Fitting a helical minibinder to an archaeal KH domain protein

The site on this KH domain-containing protein, from a Candidatus Aenigmatarchaeota archaeon, posed a problem of mixed chemistry. Aromatic and aliphatic side chains lay among acidic and basic ones, so a binder had to cover greasy surface without stranding the charges beside it.

Target sequence: MKDTVVLTEERAKMLRNKKEWVEKIERLSNCKISLEDQEVTIEGNDPITVLRVKEVFRALNRGFDLNTALYLLDENYFLDIIDVKDYGKSRERQIQLKGRVIGKEGSIKRMIEEKTGTKICVHGKTISIIGRWENLQVARKAIEMLLEGKMHSSVQKFLEQNFVA

Starting binder, 89 residues: GTEEFRRALEEVAELLKRVEEAAARKDPKGRREALRLILDAMGVANKAKIRYKELLAASESENAEEYKKIIEELEMVIYELRKLKEQFQ

A model of the two together, with the target as the first chain:
């Protein structure tokens, strides 16, 4: 089974300088991985494992660190990517929407992460989530409420009523 | 039994029909709705997979082979749904 991920120029440059990151992913997944220019090629015997490795690289591409992205090798962890452009057309509106999700001094993002047990990365035009399935679903809903303009108190109430173990 | 598995597949199929309808809008609202529906379908399949893993762990040997096959089929459903989600992201 063989698949590819196209990285941003920035992420490809970073990974070329951090060969130990790619080597660690290879060891943990038992996949063969090569990086040429901006293209990561993933080869393995199990298509499910190849897809999980692809998700690790997609997470690195979204700005997650290696240790967080490596959770995606576990069948219980999922990546979700929310496109901010779906909620606002202008650059100014998109910056405002990202600000709502981050909150003053990162307080809103941190609250969601802590209450749901997820990791959230706001990068470029996306808001990405890594977490266990049920936790990720709660985090996604909270983020969507913020992007739709709901009050912070409504988001806090939702999180308190929908905590996950 | 296989009833929970059959119901999960039927619900996934119904959700996928709605994904097609939402995607036909070809606008950001349709794309968001399609992604939401795909996530719902992944949730249905994942919940069923967890349930059959619990049944496998609690089972005597006579049902174990059937539950293992169901778990494998649900893993492939989740794999295909993840691939579909990628097309919308």
């Amino acid at each position: 089974m063989k698949d590819t991920v196209v990285l941003t120029e920035e992420r490809a440059k970073m990974l070329r300088n951090k060969k130990e990151w790619v080597e660690k992913i290879e060891r943990l997944s038992n996949c063969k991985i090569s990086l040429e220019d901006q293209e990561v090629t993933i080869e393995g015997n199990d298509p499910i494992t190849v897809l999980r490795v692809k998700e690790v690289f997609r997470a690195l591409n979204r700005g997650f660190d290696l240790n967080t992205a490596l959770y995606l090798l576990d069948e219980n962890y999922f990546l979700d990517i929310i496109d901010v452009k779906d909620y606002g057309k202008s650059r100014e509106r998109q910056i405002q929407l990202k600000g709502r999700v981050i909150g003053k001094e990162g307080s809103i993002k941190r609250m969601i992460e802590e209450k749901t047990g997820t990791k959230i990365c706001v990068h470029g035009k996306t808001i990405s989530i890594i977490g266990r399935w049920e936790n990720l679903q709660v985090a996604r809903k909270a983020i969507e409420m913020l992007l739709e303009g709901k009050m912070h108190s409504s988001v806090q109430k939702f999180l308190e009523q929908n905590f996950v173990a | 039994g296989t009833e929970e598995f059959r119901r999960a597949l039927e619900e996934v199929a119904e959700l996928l029909k709605r994904v097609e309808e939402a995607a036909a809008r070809k606008d950001p609202k349709g794309r968001r709705e399609a992604l939401r529906l795909i996530l719902d379908a992944m949730g249905v399949a994942n919940k069923a997979k967890i349930r059959y893993k619990e049944l496998l762990a609690a089972s005597e040997s006579e049902n174990a082979e059937e539950y293992k096959k169901i778990i494998e089929e649900l893993e492939m459903v989740i794999y295909e749904l993840r691939k579909l989600k990628e097309q919308f992201q």

The binder met the site with its second and third helices. All structures and outcomes here were computed, so they are a model's predictions of binding and not measurements.

The first mutant combined R32D and L35W on the second helix. R32 had lain against target D86 and Y87, hydrogen bonding to the D86 backbone, while L35 had grazed target R140. The predicted loss was large, and the model could no longer place the binder reliably. An aspartate beside D86 may have been repelled, or the tryptophan may have been too bulky.

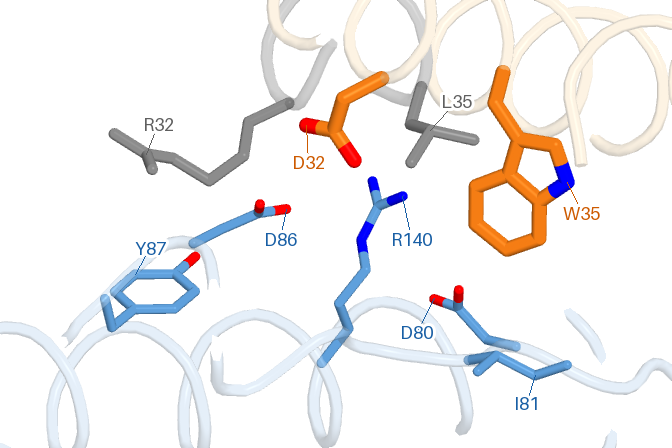
R32D and L35W near target D86, Y87 and R140, with old side chains gray, new ones orange and target residues blue. Here and below, any dashes link polar atoms that lie close in one sampled model; some don't hold up in repeat predictions, and the text doesn't count them.

Next came L39A with N46H. L39 had rested on target W133 and R140, and N46 had just reached target F78 and W133. The pair came out ahead in the prediction and was carried forward. A39 made only light contact, but H46 settled against both aromatic rings, and binder K83 gained a salt bridge to target D3. The histidine ring may have covered that patch better, though neither replacement was tested alone.

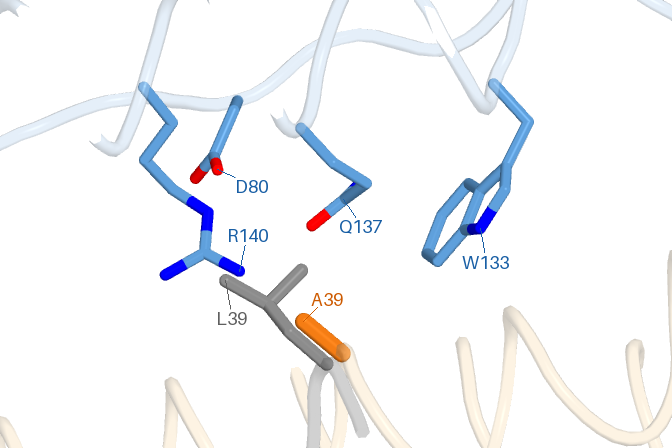
L39A beside target W133, Q137 and R140.

K53L replaced a lysine that formed a salt bridge with target E75. Predicted binding fell sharply, and no dependable pose remained. Leucine cannot pair with a carboxylate, which suggests that the bridge helped anchor the binder.

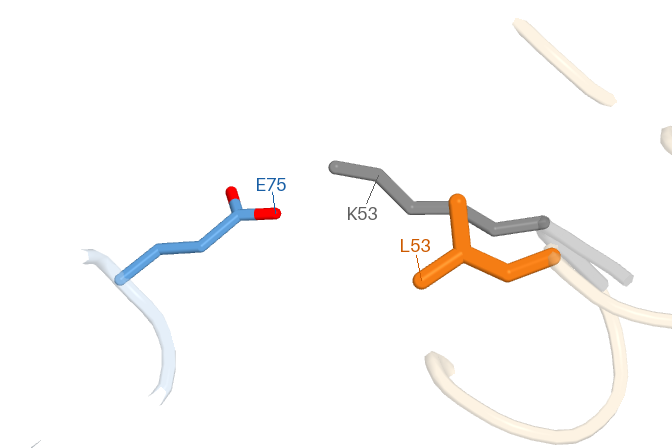
K53L beside target E75.

G43I, H46I, K47Y and K53Y were then made together. G43 had brushed target W133, H46 had covered F78 and W133, K47 had no lasting partner, and K53 had paired with target E75. This mutant came out far behind, its placement uncertain. Losing K53 could have been enough, so little can be inferred about the other replacements.

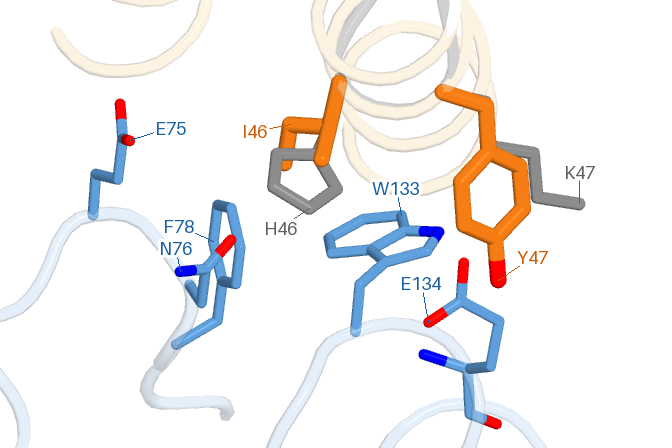
H46I and K47Y, laid onto the earlier design's pose, near target N76, F78 and W133.

R31L changed the arginine that bridged target D83 and D86. The result was a large predicted loss. L31 held no steady contact, and binder K85 traded its hydrogen bond to the target L79 backbone for a salt bridge with D80. The neighboring aspartates probably needed a positive partner.

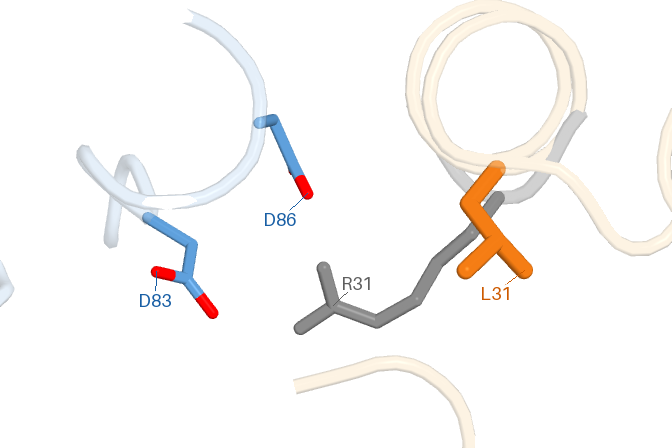
R31L beside target D83 and D86.

In the following mutant, R32I replaced the arginine lying against target D86 and Y87. It gave a predicted gain and joined the best design so far. Isoleucine kept both contacts, and binder R36 formed a salt bridge with target E148. Unlike its neighbor R31, this position seemed to need mainly nonpolar surface, which a compact branched side chain could supply.

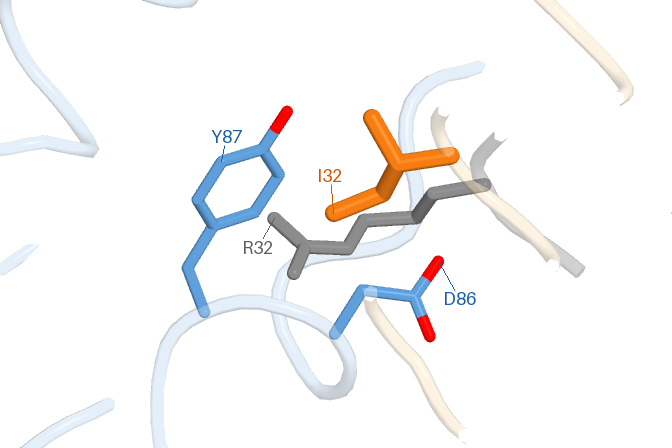
R32I beside target D86 and Y87.

On the third helix, R82Q altered a residue that touched target L51 and F78 while sitting near the like charge of target R52. The prediction hardly moved, and R82 stayed. Glutamine kept the L51 contact but lost F78, so relief from repulsion may have offset the reduced packing.

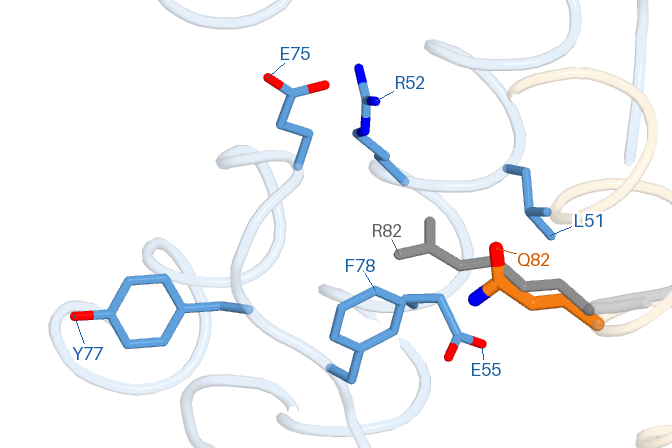
R82Q near target L51, R52 and F78.

R31F, A39H, K53A and E86K arrived as a group. R31 had bridged target D83 and D86, A39 had skimmed W133, Q137 and R140, and K53 and E86 had paired with target E75 and K54, respectively. The mutant fell far behind in the prediction, with no trustworthy arrangement of the chains. It removed R31 and K53, each already costly to replace alone, and put a lysine where target K54 might repel it.

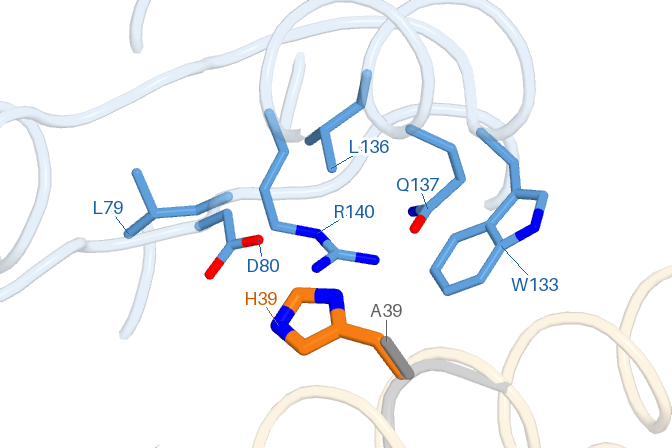
A39H, laid onto the earlier design's pose, near target W133, Q137 and R140.

R82G returned to the arginine resting on target L51 and F78 near R52. A predicted loss followed, and glycine was not kept. G82 had no stable contact, although binder E75 now reached target I48. Since glutamine had been tolerated, the position probably needed some side-chain bulk more than a charge, and glycine may also have loosened the helix.

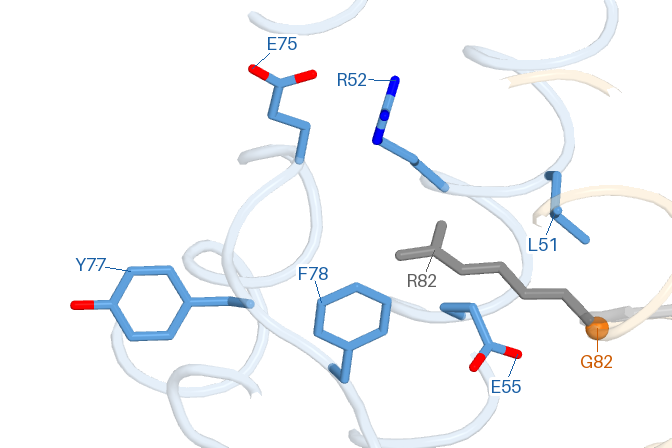
R82G near target L51, R52 and F78.

E86I replaced the binder glutamate that lay along target K54 and formed a salt bridge with it. The mutant came out ahead in the prediction and became the best design so far. Isoleucine still touched K54 and added target R58. Lysine and arginine have long hydrocarbon stems, and covering these may have been worth more than an exposed ion pair.

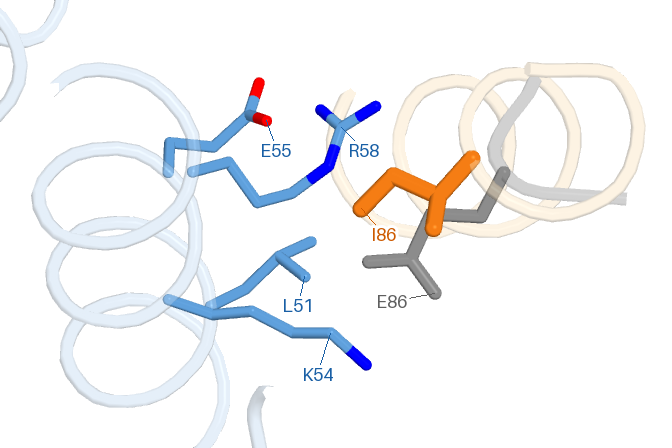
E86I near target K54 and R58.

With M42I, the residue changed was a methionine lying on target F78 and W133. Predicted binding stayed about level, and M42 remained. Isoleucine touched the same rings, while binder R82 left target L51 and formed a salt bridge with E55. Either nonpolar side chain apparently served.

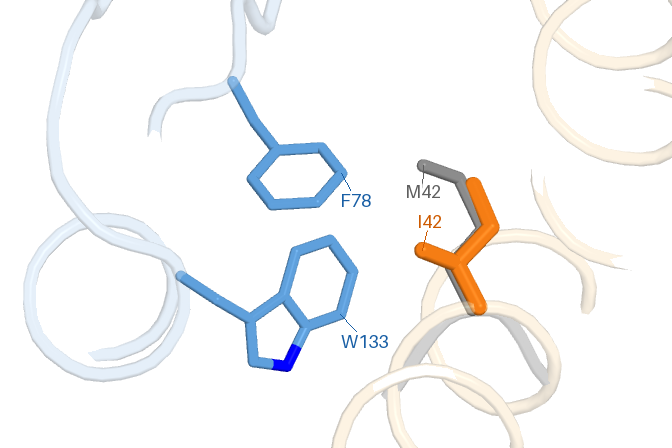
M42I beside target F78 and W133.

P28S replaced a proline in contact with target D86. This too made no real difference to the prediction and was set aside. Serine preserved the contact and added a hydrogen bond to D86, which perhaps only replaced one with water.

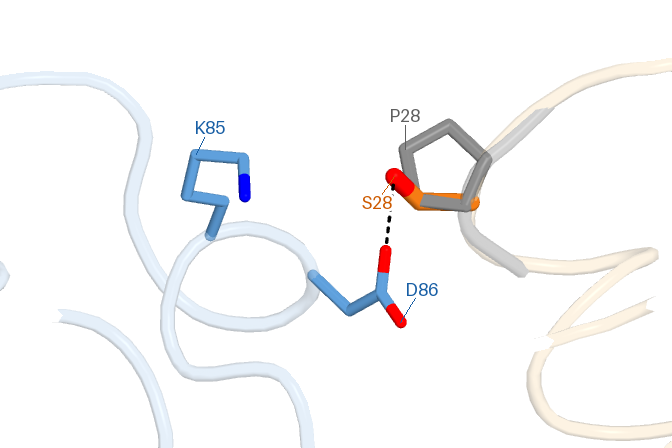
P28S near target K85 and D86.

Another mutant combined A39L, M42I, E73A and K85Q. A39 had lightly touched target W133, Q137 and R140, M42 had rested on F78 and W133, E73 had no steady contact, and K85 had hydrogen bonded to the target L79 backbone. Together they produced a predicted gain, and all were kept. The restored L39 fitted against L136 and Q137, its backbone hydrogen bonding to W133. I42 touched only F78, A73 stayed out of contact, and Q85 grazed L79 and D80. Binder D40 gained a hydrogen bond to Q137, K47 took over from H46 on W133, and H46 reached N76. The second helix may have seated better, but no single replacement can be credited.

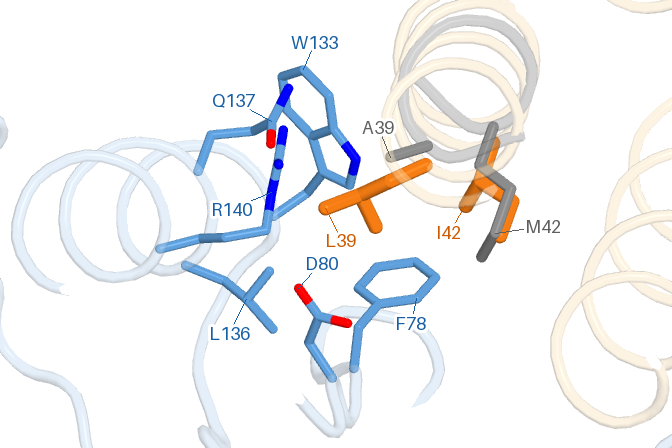
A39L and M42I near target F78, W133, L136 and Q137.

L39F, I78A, Y79F and I86F were also tried together. L39 had sat against target W133, L136 and Q137, I78 had brushed F78, Y79 had covered P47, I48 and L51, and I86 had rested on R58. The mutant came out behind in the prediction and was dropped. F39 and F86 both touched more of the target and F79 kept the tyrosine's partners, but A78 lost contact, as did binder M76, K83 and Q89 with target I48, L51 and I81. The larger rings may have propped the surfaces apart, though the contacts do not settle the cause.

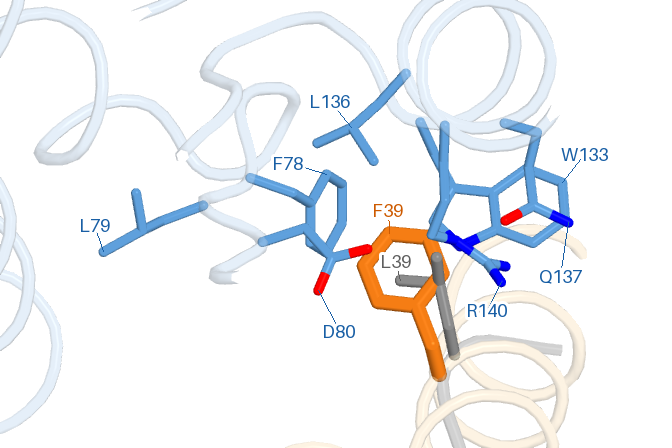
L39F near target F78, W133, L136 and Q137.

I32E was paired with L39S, changing the isoleucine on target D86 and Y87 and the leucine beside W133, L136 and Q137. The model predicted a loss, so neither was retained. E32 hydrogen bonded to Y87 but no longer lay against it or D86, and S39 only skimmed W133 and Q137. Binder P28 and D40 also lost their contacts. Reduced nonpolar cover and an acid near D86 were both plausible causes.

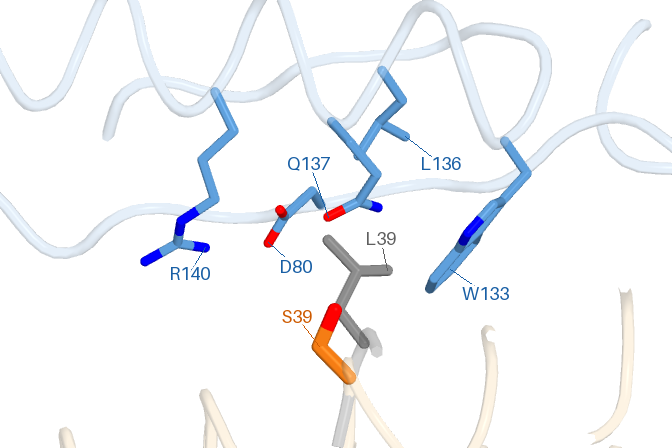
L39S near target W133, L136 and Q137.

The best design overall was therefore the one made with A39L, M42I, E73A and K85Q. It differed from the start by R32I, M42I, N46H, E73A, K85Q and E86I, and it came out far ahead in the prediction, with a confidently modelled interface.

Final binder: GTEEFRRALEEVAELLKRVEEAAARKDPKGRIEALRLILDAIGVAHKAKIRYKELLAASESENAEEYKKIIEALEMVIYELRKLQIQFQ

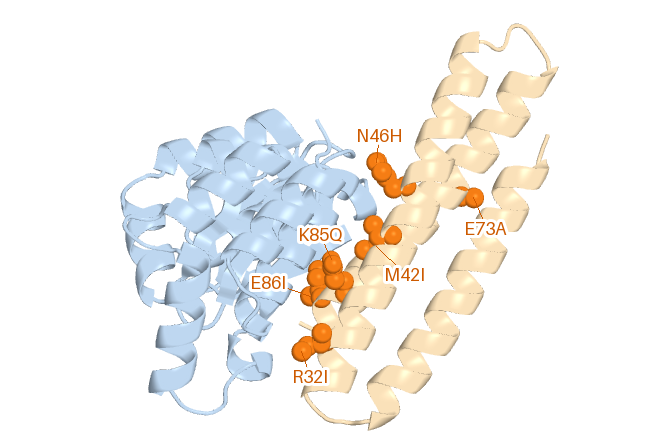
The final complex, with the target pale blue, the binder pale orange and side chains that differ from the start as orange spheres.

The predictions favored a binder with positive anchors on its second helix, R31 for target D83 and D86 and K53 for target E75. They favored isoleucine at binder position 32, against target D86 and Y87, and at 86, against target R58. With less direct evidence, they supported L39, methionine or isoleucine at 42, and H46 along the target surface formed by F78, W133 and L136. An aromatic ring at binder position 79 covered target P47, I48 and L51, although nothing else was tried there, and position 82 accepted arginine or glutamine. The predictions argued most clearly against neutralizing either anchor or placing glycine at 82. Acids at 32 and rings at 39 also fared poorly, but only ever alongside other replacements.